The target is a DUF6932 family protein from Aeromonas; the chain shown may be one domain of it. The binder is a nanobody of 126 residues. Every structure and every outcome described here is computed, and none has been measured in an experiment. Residue numbers run sequentially along each chain as shown, so they do not follow an antibody numbering scheme.

Target sequence: MTNVAHTPLHPLGFKDLQLVEIYDFFVAPFAGSNRRQPLATNLTLYIQQLAAILTPNNVRFEVWIDGSFCTDKMEPNDVDVLVSCSGADLNGLPVAAQQNLSVLVNNNFTKTNFNIDAYFCPSDDVNNRSYWRGWFLFDRNENPKGVARINL

Starting binder sequence: EVQLQASGGGLVQAGGSLRLSCAASGRILSIFNIAWFRQAPGKEREFVTAIDWQRGDTSYTDSVKGRFTISRDNAKNTVYLEMNSLKPEDTAVYYCATALSVIDDRIGEPDAYDYWGQGTQVTVSS

Here is the predicted structure of the unmutated complex.
């Protein structure tokens, strides 16, 4: 029993959300939660910081949101996140943007500053994407489950 | 694009030490998985060690565990391989290679890496 009796908020596949929908999806249904509001606030800020680096450089990205945060658990401890964008686009970024991005996908940094367990996947790498789809779209018992996704 | 330069090889006596360097030309290595491979004459390239820059995890092939250490210096845009207690069977051309992300079960596979440096020769005499 992992998060025993914790049902995924989305039963199968990707639930596509806009950034402004994070509160309504992850927080509003959980009256009395102490952890969900701060986690959702940090998640929104984190994605905005990624966008601040990537959008001015015309690099589109997606963020997959998972873990107990993406279940009916009242008090999750952190948020599991995968950041995915084109490896070719990243290689074209200015050096300063590459440096800033490297901080935002460093796992120790994201855990400390956002309570986010961050992973990274080049979107143009088919094997890498298949691996992370298996990791995120299935539970520890290999049963399919859903996750949230934000495209920017 | 990313260009890699491996250096620091040479001739050393068994039991000795060497430090190899892999420097990226014009790019930072802070967003890459970096690995060292080696190739002895007549053999295929074999995995030696890798570091995952994102999480800091390191992996080593069994024959080098405890003797070799991979590390990064982001300020110098360089990855190092410290080789201690060298044996004649460590004799090979050593290559550094990189990719933006390499999944755990492909860390040892050469075709998982997008960019390769020119090799540096390490020769360990008995």
């Amino acid at each position: 029993m992992t998060n025993v009796a914790h049902t995924p908020l989305h039963p199968l596949g990707f639930k596509d959300l806009q950034l402004v929908e994070i509160y309504d999806f992850f927080v509003a249904p959980f009256a009395g939660s102490n952890r969900r509001q701060p986690l959702a606030t940090n998640l929104t800020l984190y994605i905005q910081q990624l966008a601040a680096i990537l959008t001015p450089n015309n690099v589109r990205f997606e963020v997959w949101i998972d873990g107990s945060f993406c279940t009916d658990k009242m008090e999750p401890n952190d948020v599991d996140v995968l950041v995915s964008c084109s490896g070719a686009d990243l290689n074209g970024l200015p050096v300063a943007a590459q440096q800033n991005l490297s901080v935002l996908v460093n796992n120790n940094f994201t855990k400390t500053n956002f309570n986010i367990d961050a992973y990274f996947c080049p979107s143009d790498d088919v094997n890498n994407r298949s691996y992370w789809r298996g990791w995120f779209l299935f539970d520890r018992n290999e049963n399919p489950k859903g996750v949230a996704r934000i495209n920017l | 694009e990313v260009q890699l330069q491996a250096s620091g090889g040479g001739l050393v006596q068994a039991g000795g030490s060497l430090r190899l360097s892999c420097a990226a030309s014009g790019r930072i290595l802070s967003i890459f998985n970096i690995a060292w491979f080696r190739q002895a004459p007549g053999k295929e390239r074999e995995f030696v060690t890798a570091i995952d820059w994102q999480r800091g995890d390191t992996s080593y092939t069994d024959s080098v565990k405890g003797r070799f250490t991979i590390s990064r210096d982001n300020a110098k845009n360089t990855v190092y391989l410290e080789m201690n207690s060298l044996k004649p069977e460590d004799t090979a051309v050593y290559y550094c290679a990189t990719a933006l992300s390499v999944i755990d079960d492909r860390i040892g596979e050469p075709d998982a890496y997008d960019y390769w440096g020119q090799g540096t020769q390490v020769t360990v005499s008995s």

In its modelled pose, the starting design lays all three of its loops across a surface made of target helices, strands and short connecting loops. In CDR1, binder R27 packs against target N91, I28 against Q98 and Q99, and I31 against S102, while S30 hydrogen-bonds to S102. In CDR2, W53 rests on target V105. Its neighbor Q54 pairs backbone to backbone with N107, packs on Y119 and F120, and also hydrogen-bonds to the backbone of F120. R55 forms a salt bridge with target D117 and packs on N107 and Y119, although the like-charged K111 is close by. In CDR3, L100 packs on target L90, F120 and P122; S101 touches P122 and hydrogen-bonds to N128 through both side chain and backbone; and I103 packs on N128 and Y131. This design is the first running best.

The first design carries L29P in CDR1 and Y113W in CDR3. Applied to this binder, L29P/Y113W is predicted to be strongly detrimental to binding the target, and the running best stays. Neither L29 nor Y113 has a steady target contact beforehand, and the variant is not placed reliably against the target. Proline is a rigid residue, so it may disturb the shape of CDR1, but the two mutations are not separated here.

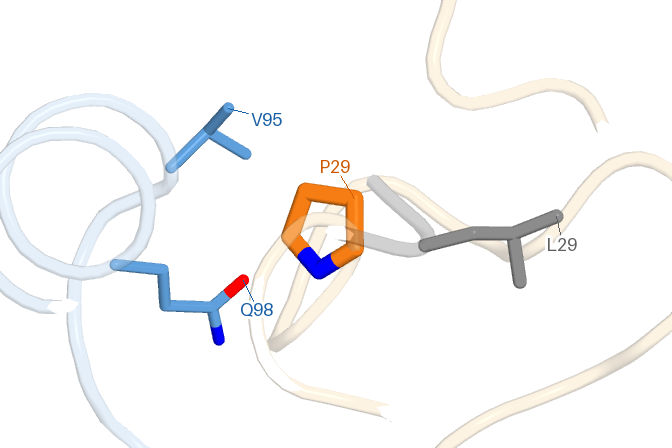
L29P in CDR1, with the old side chain in gray, the new one in orange and target residues V95 and Q98 in blue. Each close-up shows one of several predicted models, with close polar atoms joined by dashes; only those that persist from model to model count as bonds in the text.

Next come L100V and Y115S, both in CDR3. Relative to the running best, L100V/Y115S seems to leave predicted complex formation with the target about unaffected, so it is not carried forward. V100 still packs on target L90 and now on G87, but no longer on F120 or P122; Y115 gives up only a marginal contact with N91. The modelled pose shifts: S101 turns to target D125, binder F32 gains Q98, and hydrogen bonds from S30 to S102 and from Q54 to N107 disappear. These gains and losses plausibly offset one another.

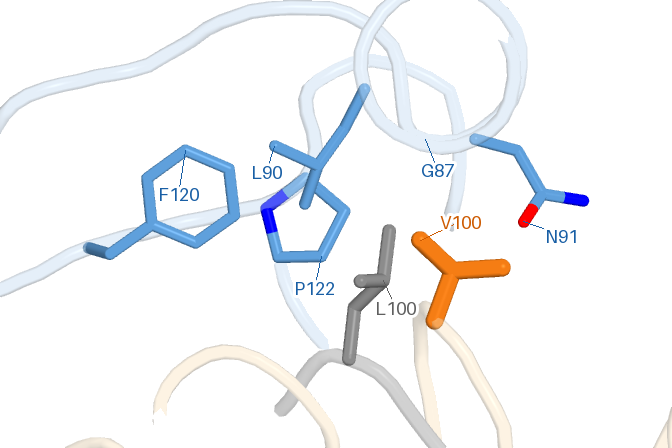
L100V in CDR3, beside target residues G87, L90, N91, F120 and P122.

G26A, at the start of CDR1, is then paired with D104P in CDR3. Under G26A/D104P, predicted affinity for the target holds about steady, and the running best is kept. Position 26 has no steady target contact with either residue. P104 packs on target Y131, which D104 only grazes, while I28 loses Q99, Q54 loses its packing on F120 and L100 loses L90. The new contact with the tyrosine ring probably does no more than balance those losses.

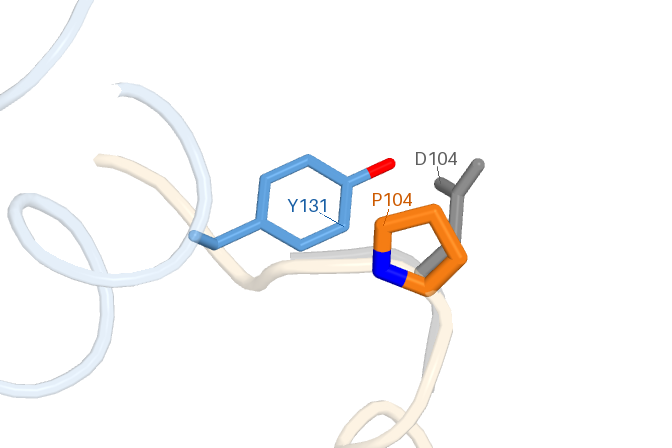
D104P in CDR3, beside target residue Y131.

The following design combines S30D in CDR1 with R106K in CDR3. Tried S30D/R106K; binding to the target holds about steady, per model, and the running best does not change. S30 loses its hydrogen bond to target S102, and D30 makes only slight contact with N91. R106 touches N127 lightly, and K106 has no steady contact at all, though it keeps the positive charge. Binder R27 gains packing on target Q98, which may make up for part of the loss.

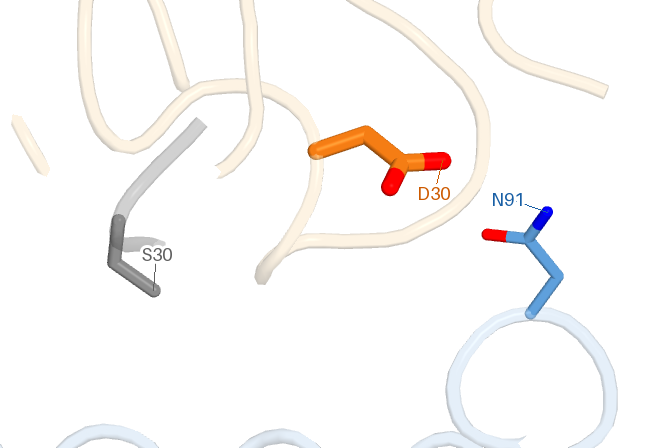
S30D in CDR1, with the old binder laid onto the new pose, beside target residue N91.

I28N in CDR1 is tested together with V102E in CDR3. Applied to this binder, I28N/V102E is predicted to be severely detrimental to binding the target, and it is dropped. I28 packs on target Q98 and Q99, whereas V102 only brushes N128; the variant has no dependable pose. Swapping two greasy side chains for a polar one and a charged one likely costs hydrophobic packing, but which of the two does the harm is not resolved.

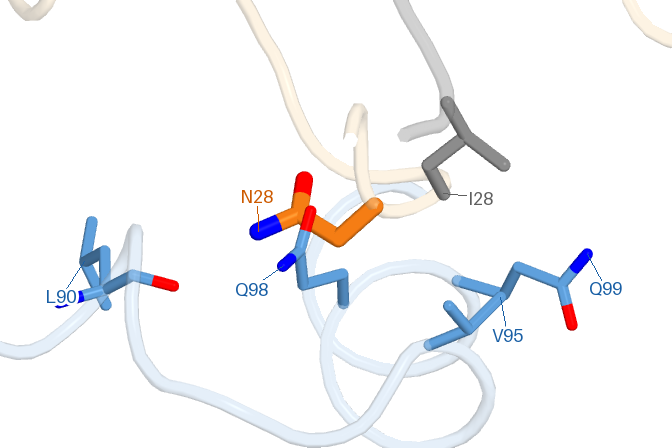
I28N in CDR1, with the variant laid onto the earlier design's pose, beside target residues L90, V95, Q98 and Q99.

F32T in CDR1 is joined by D105N in CDR3. Relative to the running best, F32T/D105N seems to disfavor predicted complex formation with the target, and it is set aside. F32 makes only light contact with target N91 and D105 makes none that is steady, so the contacts give little explanation for the loss. The variant's placement is uncertain, and the pair leaves the responsible mutation unknown.

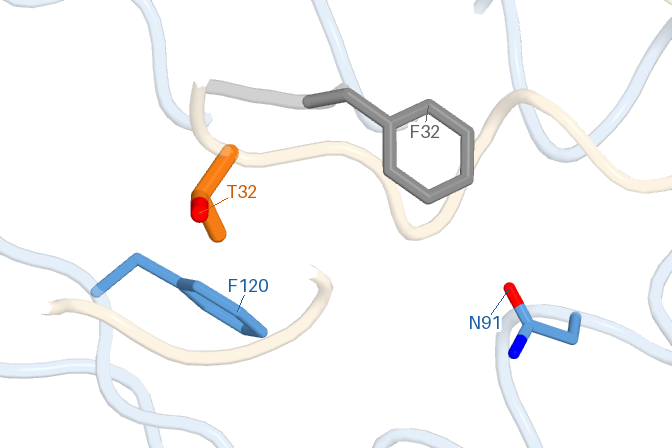
F32T in CDR1, with the variant laid onto the earlier design's pose, beside target residues N91 and F120.

R106D, in CDR3, stands alone. Under R106D, predicted affinity for the target goes down, and the running best remains. R106 has only a faint contact with target N127, too little to account for the drop, and the model does not settle on a trustworthy pose. The reversal of charge is a possible cause, since R106K, which keeps the charge, is tolerated alongside S30D.

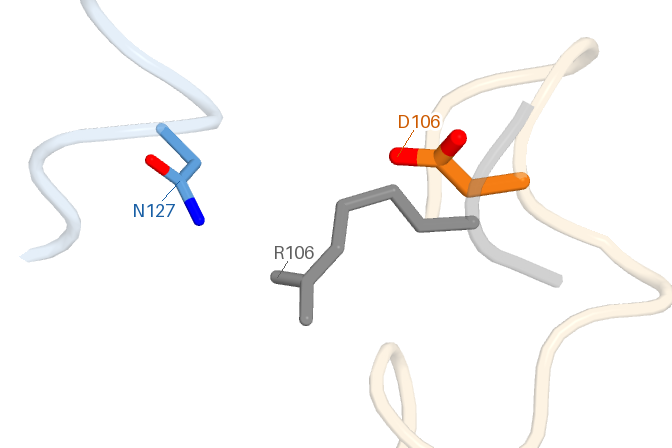
R106D in CDR3, beside target residue N127.

The next design is the single mutation L100M in CDR3. Tried L100M; binding to the target rises, per model, and this design becomes the running best. M100 keeps the packing on target L90 and F120, adds G87 and gives up P122. Binder L29 now packs on target L90, Q98 and S102, while the S30 hydrogen bond to S102, the I31 contact with S102 and the S101 backbone hydrogen bond to N128 are lost. Methionine's long, flexible, nonpolar side chain may suit this greasy patch.

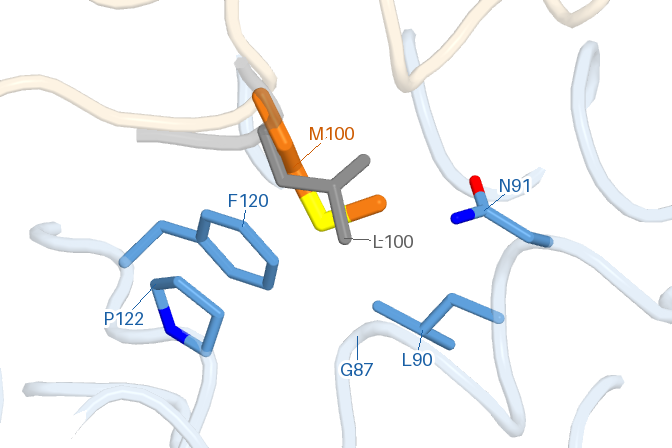
L100M in CDR3, beside target residues G87, L90, N91, F120 and P122.

Building on M100, another design adds D52P in CDR2 and S101Q in CDR3. Applied to this binder, D52P/S101Q is predicted to be beneficial for binding the target, and it becomes the running best. Position 52 has no steady target contact before or after. The side chain of Q101 hydrogen-bonds to the backbone of target F120 and packs on P122 and N128, and the residue's own backbone hydrogen-bonds to N128. I31 now packs on Q98 and S102 and W53 on V105, while L29 loses its target contacts. The longer polar side chain of glutamine offers a likely reason, though D52P is not tested apart from it.

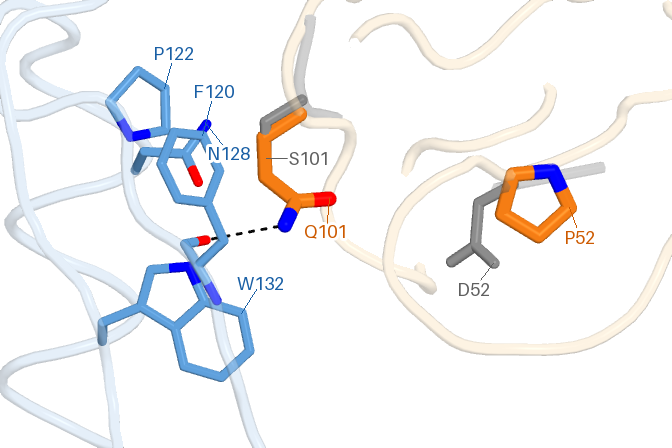
S101Q in CDR3 and D52P in CDR2, beside target residues F120, P122, N128 and W132.

I31F, in CDR1, is tried by itself. Relative to the running best, I31F seems to leave predicted complex formation with the target about unaffected, and it is not adopted. F31 keeps I31's packing on target Q98 and S102 and adds L90 and L101. R27 gains N91, M100 exchanges L90 for P122, and Q101 gains packing on F120. The larger aromatic ring reaches more of the surface, yet the contacts do not show why this brings no predicted gain.

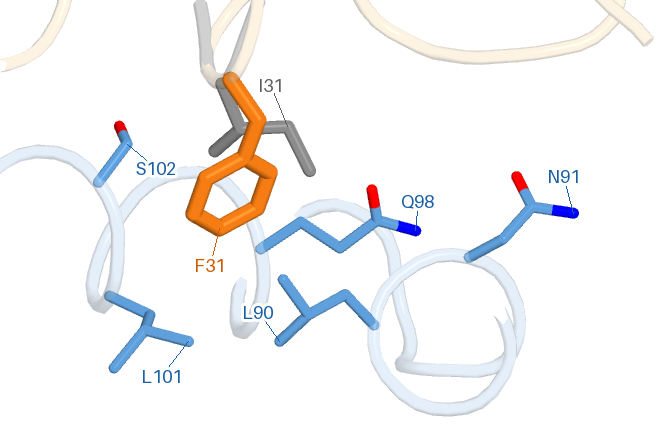
I31F in CDR1, beside target residues L90, N91, Q98, L101 and S102.

Attention moves to CDR2 with R55D. Under R55D, predicted affinity for the target falls steeply, and the running best is retained. R55 forms a salt bridge with target D117, hydrogen-bonds through its side chain to the backbone of A118, and packs on N107 and Y119. The variant is not confidently placed. An aspartate here would probably replace attraction to D117 with repulsion.

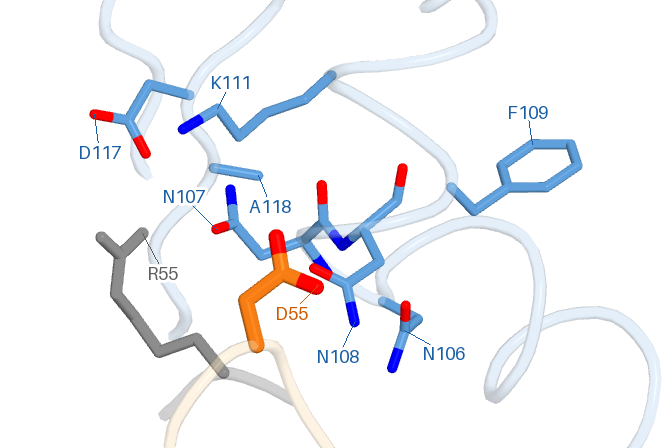
R55D in CDR2, with the variant laid onto the earlier design's pose, beside target residues N107, K111, D117 and A118.

F32V returns to a CDR1 position seen earlier. Tried F32V; binding to the target holds about steady, per model, so the running best stands. F32 only skims target N91, and V32 has no steady contact; I28 also loses its packing on Q99. With so little contact at stake, a small change is unsurprising, and valine keeps the position nonpolar.

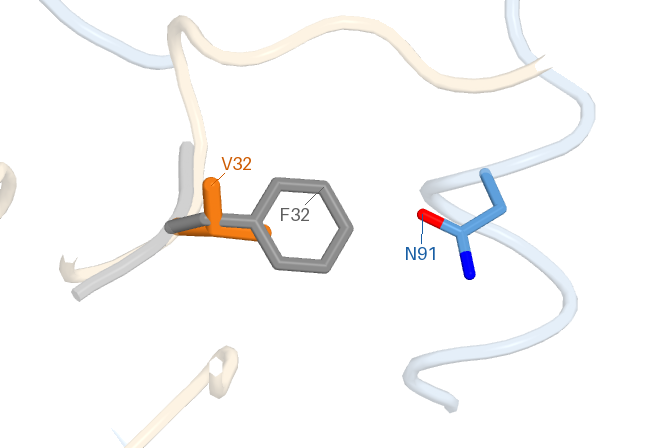
F32V in CDR1, beside target residue N91.

S30N is now combined with I31F, both in CDR1. Applied to this binder, S30N/I31F is predicted to be beneficial for binding the target, and it becomes the running best. N30 lies lightly against target Q99 and S102, where S30 touches only S102. F31 again packs on L90, Q98, L101 and S102. R27 gains packing on N91 and a side-chain hydrogen bond to the backbone of G87, while I28 loses Q99 and M100 again trades L90 for P122. Because I31F alone is about neutral on the same background, the gain seems to depend on having N30 beside F31.

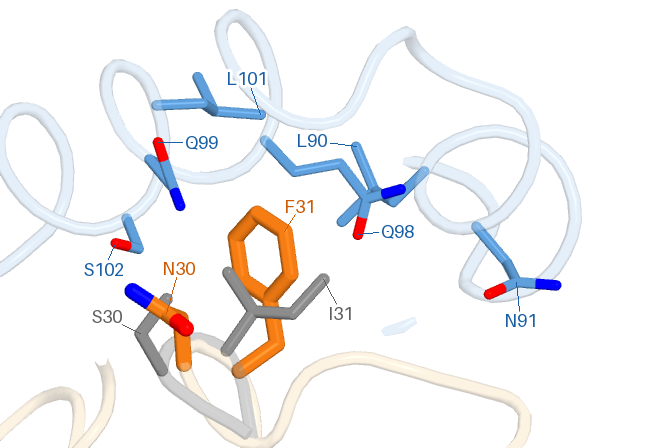
I31F and S30N in CDR1, beside target residues L90, N91, Q98, Q99, L101 and S102.

The next design carries F31L in CDR1 and W53I in CDR2. Relative to the running best, F31L/W53I seems to strongly disfavor predicted complex formation with the target, and it is rejected. F31 packs on target L90, Q98, L101 and S102; W53 packs on S102, V105 and F120, and its backbone hydrogen-bonds to N106. The variant has no reliable pose. Losing two broad aromatic side chains at once probably weakens the packing, but their shares cannot be divided.

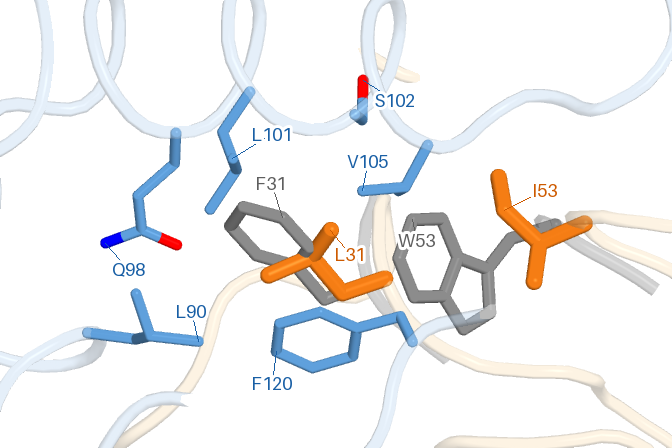
F31L in CDR1 and W53I in CDR2, beside target residues L90, Q98, L101, S102, V105 and F120.

F31L appears again, this time with R55L in CDR2. Under F31L/R55L, predicted affinity for the target drops sharply, and the running best is unchanged. Besides the F31 packing, the mutations put at risk R55's salt bridge with target D117, its hydrogen bond to the backbone of A118 and its packing on N107 and Y119; the variant's pose is again unreliable. Leucine carries no charge to pair with D117, a likely part of the loss, although F31L may contribute too.

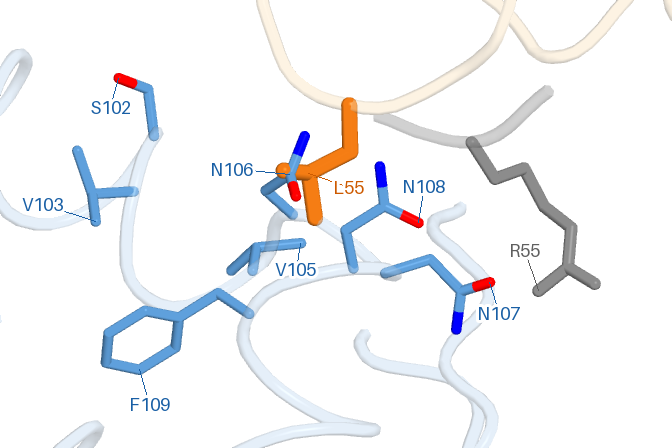
R55L in CDR2, with the variant laid onto the earlier design's pose, beside target residues S102, V105, N106 and N107.

The overall best is therefore the S30N/I31F design, which also carries D52P, L100M and S101Q. It is predicted to bind far better than the starting design, with a confidently modelled interface.

Final binder sequence: EVQLQASGGGLVQAGGSLRLSCAASGRILNFFNIAWFRQAPGKEREFVTAIPWQRGDTSYTDSVKGRFTISRDNAKNTVYLEMNSLKPEDTAVYYCATAMQVIDDRIGEPDAYDYWGQGTQVTVSS

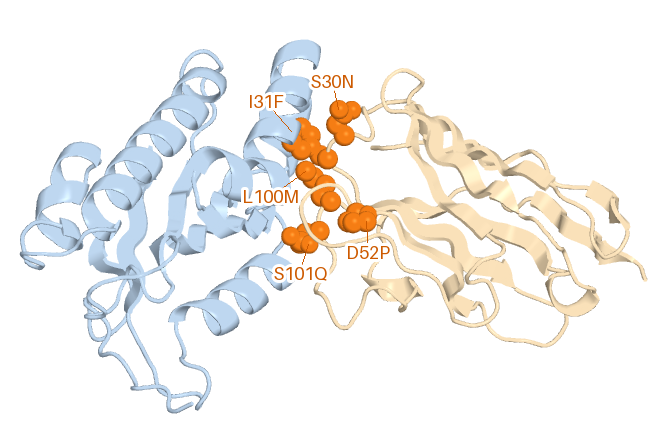
The whole final complex, with the target in pale blue, the binder in pale orange and the side chains that differ from the start as orange spheres.

Taken together, the predictions favor a binder that meets this target with all three loops. The clearest single requirement is at position 55 in CDR2, where arginine pairs with target D117: aspartate alone is severely unfavorable, and leucine fails too, though only alongside F31L. Next to it, W53 covers target S102, V105 and F120, and a broad aromatic side chain looks worth keeping, with the caution that W53I is tested only with F31L. Q54, never varied, hydrogen-bonds to the backbone of target V105 and A118.

In CDR1, position 31 favors a large nonpolar side chain against target L90, Q98, L101 and S102; phenylalanine shows its benefit only with N30 beside it. Position 28 probably wants to stay hydrophobic against Q98, and position 32 accepts valine. R27, also untested, holds target G87 and N91. In CDR3, position 100 favors a flexible nonpolar side chain: methionine is predicted to improve on leucine, while valine, tested with Y115S, is about equal. Glutamine at 101 suits the edge formed by F120, P122 and N128, though its gain arrives with D52P.

What to avoid is a negative charge at 55 or 106 and, less certainly, proline at 29 or polar replacements at 28 and 32, each of which is seen failing only in a pair. Proline is not a problem everywhere, since the designs with it at 52 and 104 hold up. In the final model, binder D114 also sits near the like-charged target D125, a possible weak spot that remains untested.